Tuning a nanobody against a PemK/MazF family toxin

The starting design is a 120-residue nanobody that sits on its target using all three CDR loops and part of its framework. The target is a PemK/MazF family toxin from a type II toxin-antitoxin system of Alphaproteobacteria. All structures and binding effects here are model predictions, and experiments might show otherwise.

Target sequence: MAFDAVTTGSVIGYPYLWRREALAGETAGRKERPVAVAVRLVRPAGDQLILLAITTRQPSGGAGVEIPWPEKQRAGLDVDKRLWIIVSECNFDVVGLSFHLSPSAPLGRFSGSYMKVLREALAQAGGLSLSVSRLE

Starting nanobody: QVQLQESGGGLVQAGGSLRLSCAASGSISNNNLMGWYRQAPGKQRELLASISYGGSANYADSVKDRFTISRDNAKNTVYLQINSLKPEDTAVYYCNSIVILKNGDPEDYWGQGTQVTVSS

Co-folded model of the target and the binder:
Amino acid sequence: MAFDAVTTGSVIGYPYLWRREALAGETAGRKERPVAVAVRLVRPAGDQLILLAITTRQPSGGAGVEIPWPEKQRAGLDVDKRLWIIVSECNFDVVGLSFHLSPSAPLGRFSGSYMKVLREALAQAGGLSLSVSRLE
Amino acid sequence: QVQLQESGGGLVQAGGSLRLSCAASGSISNNNLMGWYRQAPGKQRELLASISYGGSANYADSVKDRFTISRDNAKNTVYLQINSLKPEDTAVYYCNSIVILKNGDPEDYWGQGTQVTVSS
């Protein structure tokens, strides 16, 4: 099972591609940043991942959720910075087909209770409907 | 709950075309990622194409020059146009929808499949 350490709730380094960058024709992402694994769905030919960007830039209302201090600590994130998870868009990727997933261990993981809050915010913001595929 | 109903499969000669349809009914279909998969006898179910509600489409390399995914959001229907069919395209074709429910639960919905048979 490839990337077994990457589970729902994991925080990993990932070359996240912003939707605005994808619409401008970019395919590589500009830099690695922390991302949250919102969902890992089992598939026979490679599990599907829904990935959410983590950022220091405060989003407009409803587009993101600020990460509480204890969750930053669990996730291996910089506790001295204000951080938000963006829920108004996402990246979609597939384990085993992606050139973007790193074999490095996850930075950490969010608690199960916070992951429920995060996915509720994702559903409210409609971020799954604005996914960027990373299969290219 | 989301229900998916595929249609449009059948028997076609090599070189022919079919248009598969997947009608979604139920709740929360707008906040979704929809896709088409196929499974040939003795093989694993494989992703062919996906499309977000916003219209961004992606394709497996094996089919990207012959298959086109599209959607009509007013009808909650996703289409797969399959052209230049080859006998190796013979399979059951499945529609899929990935949805995050209001309560945060991820859901994974599948249709029952439609058979495509390509004769030489």

Numbering runs sequentially along each chain, without an antibody scheme. The nanobody's CDR1 and CDR2 lie along the target's G126 to L135 stretch, while CDR3 covers target V39 and L41 and the helix bearing K116 and R119. Nanobody Y37, N96, D108 and W110 surround target R43. Each trial changes the best design so far.

Trial 1. What do Y53L and N58Y in CDR2 do alongside N103I and D105N in CDR3? Result: The variant comes out far behind in the prediction, with no reliable pose. N58 was hydrogen bonded to target S133, and D105 formed a salt bridge with target K116. Neutralizing D105 is a plausible cost, but the changes cannot be separated.

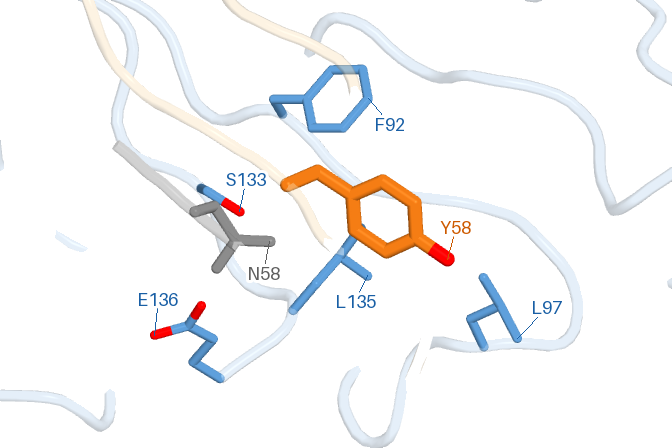
N58Y near target F92, S133 and L135, with the old side chain gray, the new one orange and target residues blue. Each close-up shows one of several predicted models, with close polar atoms joined by dashes; the description keeps to bonds found in a majority of the models.

Trial 2. How does the design respond to S52D, A57T, I98F and N103K? Result: It comes out far ahead in the prediction, and all four changes carry forward. In CDR3, F98 extends isoleucine's contact with target L41 to V39 and L128, a greasy patch that plausibly suits a broad ring. In CDR2, D52 adds hydrogen bonding to target S131 and T57 grazes S133. K103 keeps the backbone bond to target K116. The credit belongs to the set.

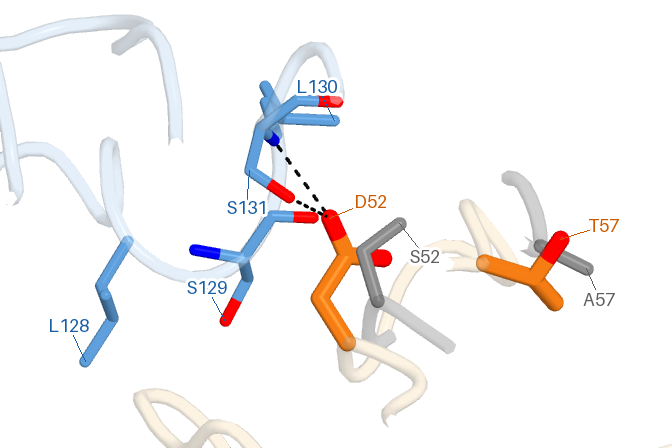
S52D and A57T beside target L128 to S131.

Trial 3. What happens with N96L, at the base of CDR3? Result: The prediction puts it far behind, and no dependable pose emerges. N96 was hydrogen bonded to target R43. Leucine is similar in size but cannot accept that bond, which suggests the arginine needs a polar partner here.

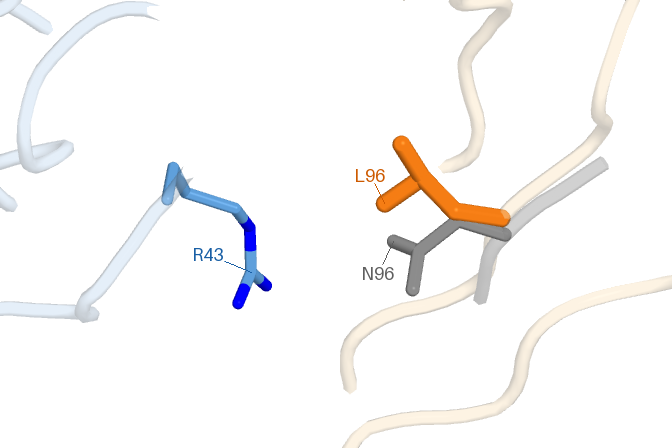
N96L beside target R43.

Trial 4. How does N31G in CDR1 fare with the reversions D52S and K103N? Result: This version comes out ahead in the prediction and becomes the best design so far. G31 gives up asparagine's contacts with target L128, S52 bonds to the backbone of target S129 instead of S131, and N103 keeps the bond to target K116. The contacts do not explain the gain, but D52 and K103 prove dispensable.

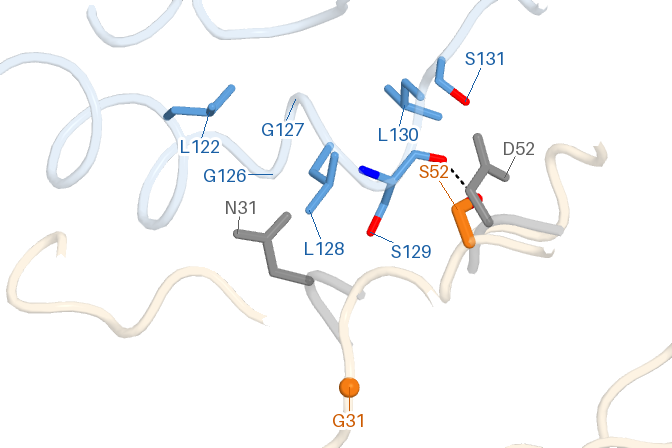
D52S and N31G near target G126, L128, S129 and S131.

Trial 5. What follows from G54S, F98W and G104K? Result: The design lands far behind in the prediction, without a trustworthy pose. Tryptophan may be too large for the target patch under F98. Alternatively, lysine may disturb the backbone bond from G104 to target R119, or repel that arginine.

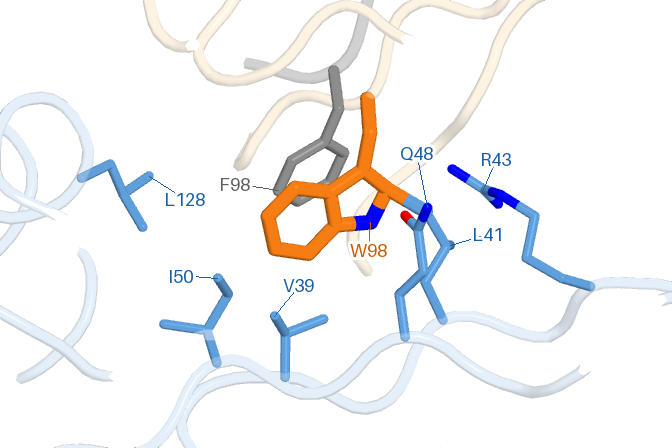
F98W among target V39, L41, I50 and L128.

Trial 6. How do the conservative changes I28V, S52N, F98L and K102R turn out? Result: Together they come out far behind in the prediction, and the pose is uncertain. I28 had no stable target contact and K102 only brushed the helix. That casts suspicion on replacing S52, bonded to target S129, or F98 on the hydrophobic patch.

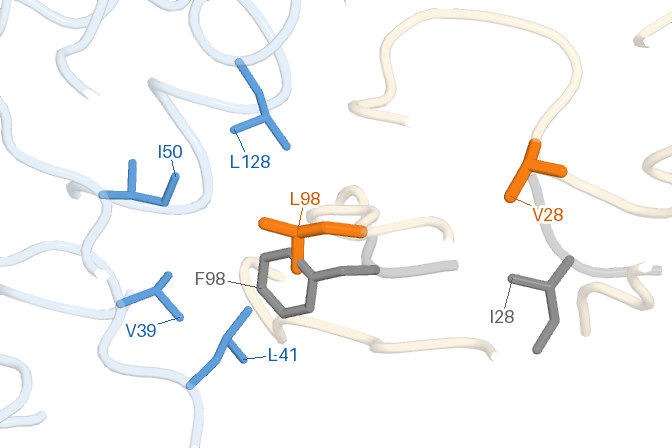
F98L and I28V, with target V39, L41, I50 and L128.

Trial 7. What about F98L with G31N and M34S in CDR1? Result: The prediction places this set far behind. L98 touches target L41, I50 and L128 but misses V39, while N31 regains backbone bonds to target L128 and S129. Position 34 stays off the target, though it usually packs in a nanobody's core. A weakened fold or the missing ring could each be responsible.

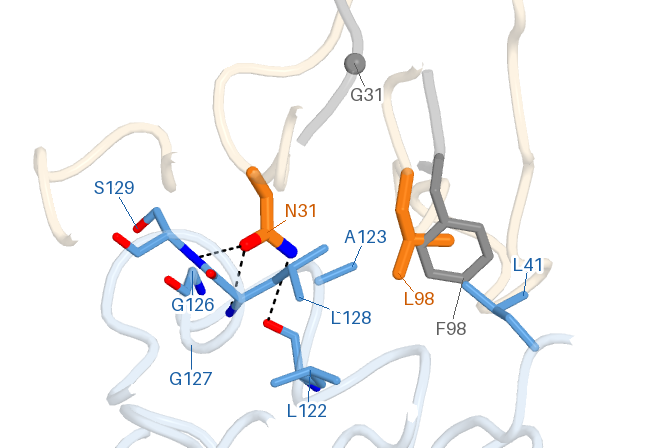
F98L and G31N, with target L41, G126, L128 and S129.

Trial 8. Where do S52G, G54R and F98I leave the design? Result: It ends up far behind in the prediction. G52 loses the bond to the backbone of target S129, R54 reaches target L130, and I98 keeps target L41 and L128 but not V39. Again an aliphatic residue at 98 accompanies a loss, though other changes cloud the lesson.

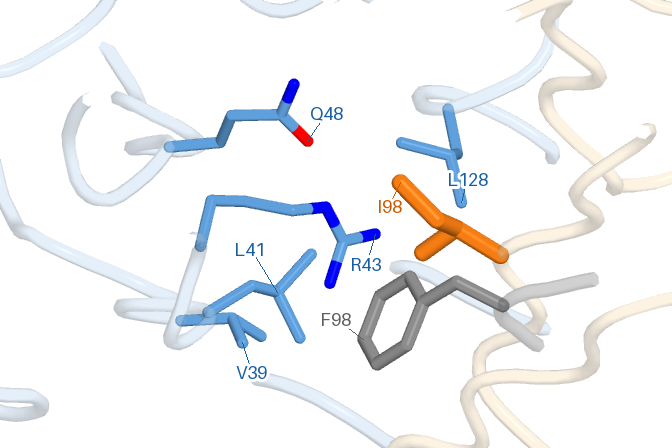
F98I beside target V39, L41 and L128.

Trial 9. What is the effect of S56L, G104R and D105V? Result: They come out far behind in the prediction, with no credible pose. Leucine lacks the hydroxyl of S56, which lay bonded to the backbone of target S129 and S131. Valine cannot form D105's salt bridge, and R104 adds positive charge near target K116 and R119. Any of these could matter.

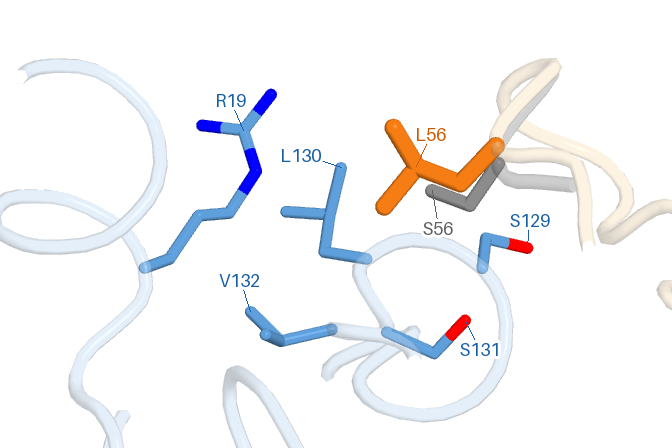
S56L laid onto the earlier design's pose, near target R19, S129 and S131.

Trial 10. What does S56N do alone in CDR2? Result: It falls far behind in the prediction. Asparagine keeps the bond to the backbone of target S131 and adds one to target R19, but loses S129. Serine's short reach seems to fit this backbone better.

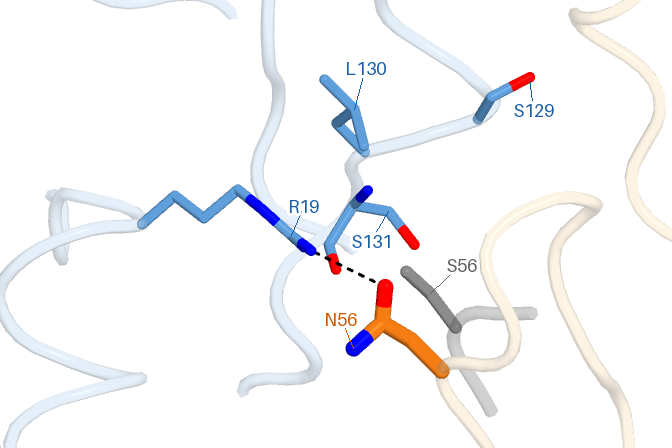
S56N with target R19, S129 and S131.

Trial 11. How does P106Y in CDR3 fare? Result: It comes out ahead in the prediction and is carried forward. Proline had only grazed target R119, whereas tyrosine rests against both R119 and V39. An aromatic ring can cover an arginine and a hydrophobic neighbor at once, which probably outweighs the loss of N103's backbone bond to target K116.

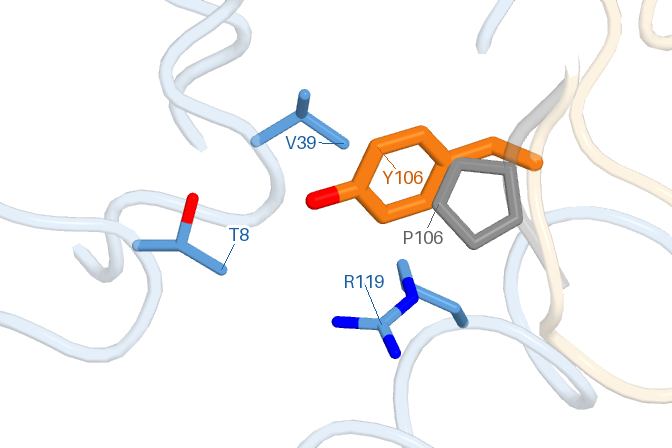
P106Y beside target T8, V39 and R119.

Trial 12. What comes of L33T, N58K, K102R and Y106F? Result: The variant finishes far behind in the prediction, its pose unresolved. L33 and N58 both lay against target F92, so a smaller residue and a charged one may spoil that contact. The value of Y106's hydroxyl cannot be read from this mixture.

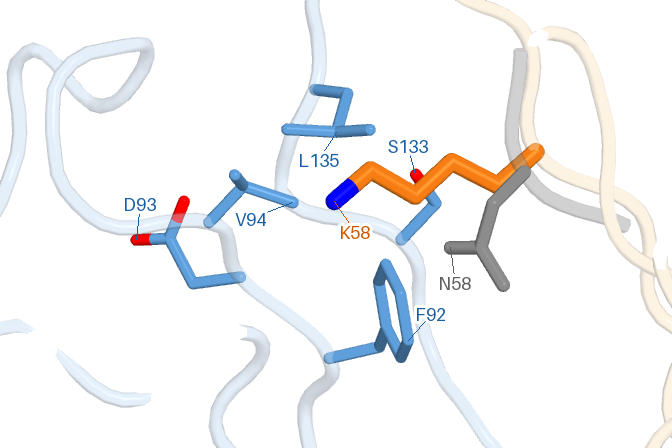
N58K laid onto the earlier design's pose, near target F92, S133 and L135.

Trial 13. What does Y59R do at the edge of CDR2? Result: It comes out about level in the prediction and is not kept. Tyrosine skims target L135, and arginine skims L135 and E136 without forming a salt bridge. The position appears too peripheral to matter much.

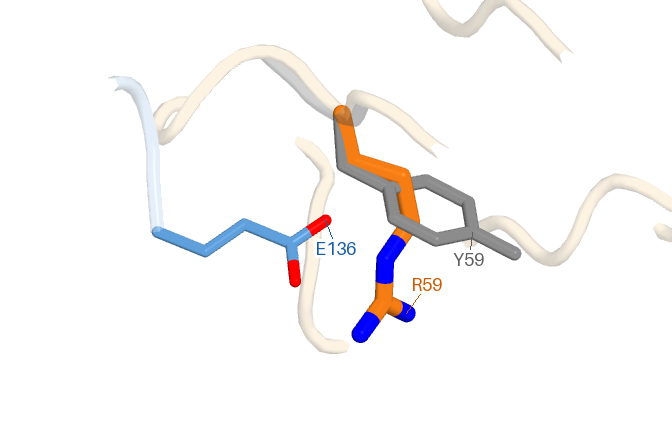
Y59R near target E136.

Trial 14. And N58M, one position earlier? Result: The prediction puts it behind. Methionine keeps contact with target F92 and S133 and adds L135, but loses the hydrogen bond to S133. That bond appears to be worth more than the extra packing.

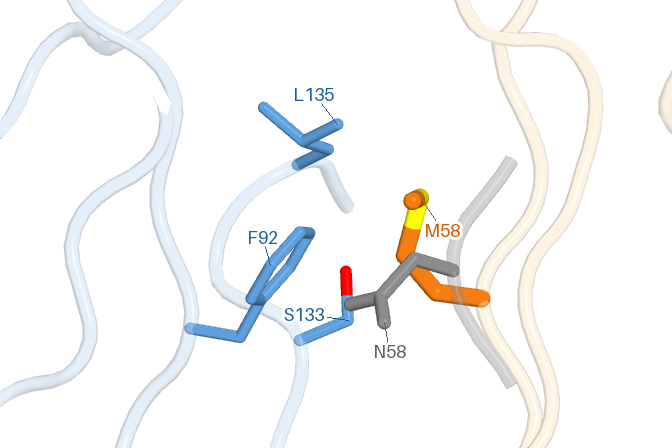
N58M with target F92, S133 and L135.

Trial 15. How do S52A, G55L, G104R and D105F work out? Result: The combination comes out far behind in the prediction and yields no reliable pose. It removes S52's hydroxyl beside target S129 and D105's charge beside target K116. It also replaces two loop glycines, which may permit backbone shapes that larger residues resist.

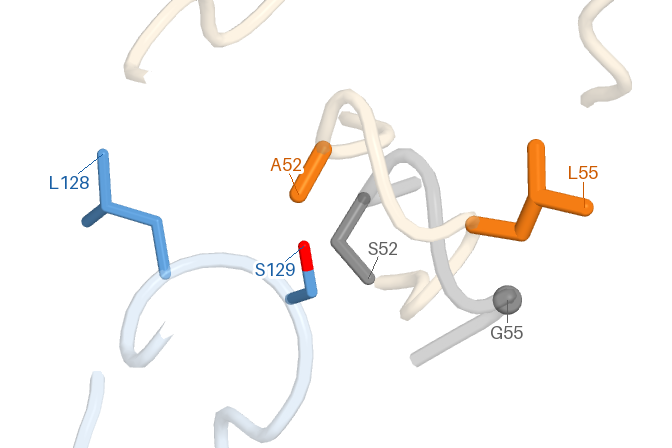
S52A and G55L near target L128 and S129.

Trial 16. What happens with S56D? Result: It comes out behind in the prediction. Aspartate forms a salt bridge with target R19 and keeps the bond to S131, but, like asparagine, loses the backbone of S129. The charge pairing may explain why it suffers less than S56N.

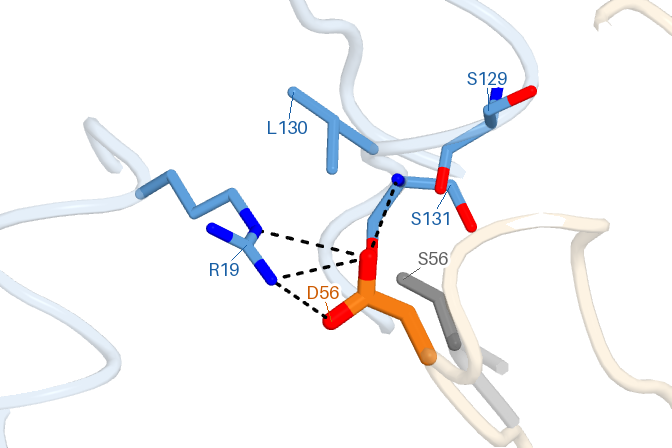
S56D with target R19, S129, L130 and S131.

Trial 17. What do G55T, Y59V, D105P and Y106V do together? Result: They leave the design far behind in the prediction. T55 and V59 lose light contacts, P105 drops the salt bridge to target K116, and V106 only grazes target V39 and L41. The loosened hold of CDR3 on the helix is a likely contributor.

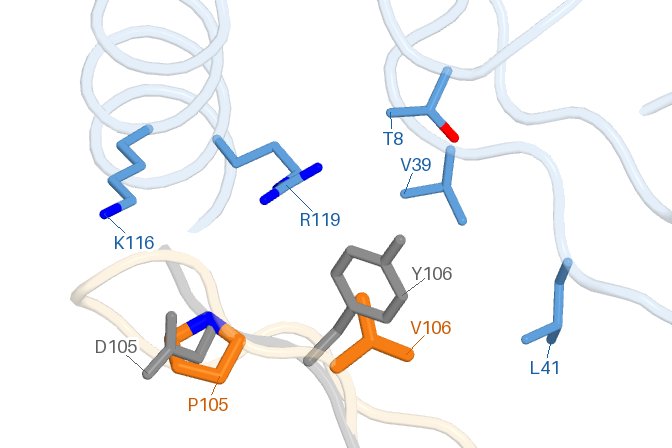
Y106V and D105P, with target V39, L41, K116 and R119.

Trial 18. How do G31F, G54R and Y106H compare? Result: The set comes out behind in the prediction. F31 meets target G126 and R54 meets target S129 and L130, but H106 keeps only R119, losing V39. Nanobody N30 also loses its backbone bond to target S129. The new contacts apparently fail to cover these losses.

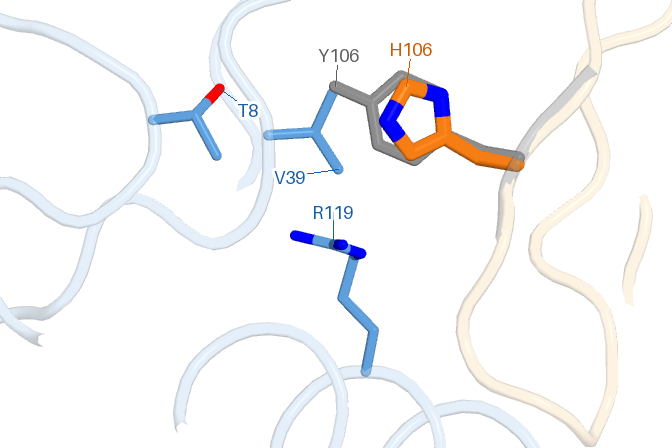
Y106H beside target T8, V39 and R119.

The best design overall is that of trial 11, which differs from the start by N31G, A57T, I98F and P106Y. It comes out far ahead of the start in the prediction, with a confidently modelled interface.

Final nanobody: QVQLQESGGGLVQAGGSLRLSCAASGSISNGNLMGWYRQAPGKQRELLASISYGGSTNYADSVKDRFTISRDNAKNTVYLQINSLKPEDTAVYYCNSFVILKNGDYEDYWGQGTQVTVSS

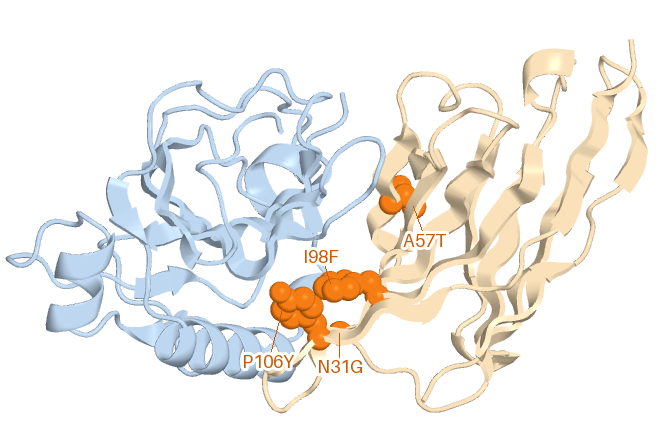
The final complex, with the target pale blue, the nanobody pale orange and side chains that differ from the start as orange spheres.

For this target, the predictions favor aromatic rings in CDR3: tyrosine at 106 against target V39 and R119 and, though never tested alone, phenylalanine at 98 over target V39, L41 and L128. They favor a polar partner for target R43 at N96, supported by nanobody Y37, D108 and W110. Along target S129 to S133, they favor small hydrogen bonding side chains, namely serine at 56, asparagine at 58 and, less certainly, serine at 52. Nanobody L33 and L47 supply hydrophobic cover for target F92.

The predictions discourage trading the hydrogen bonds at 58 and 96 for hydrophobic bulk, or lengthening residue 56 to reach target R19. G104 and D105, which hold target R119 and K116, also look best left alone, although they were only ever replaced alongside other changes.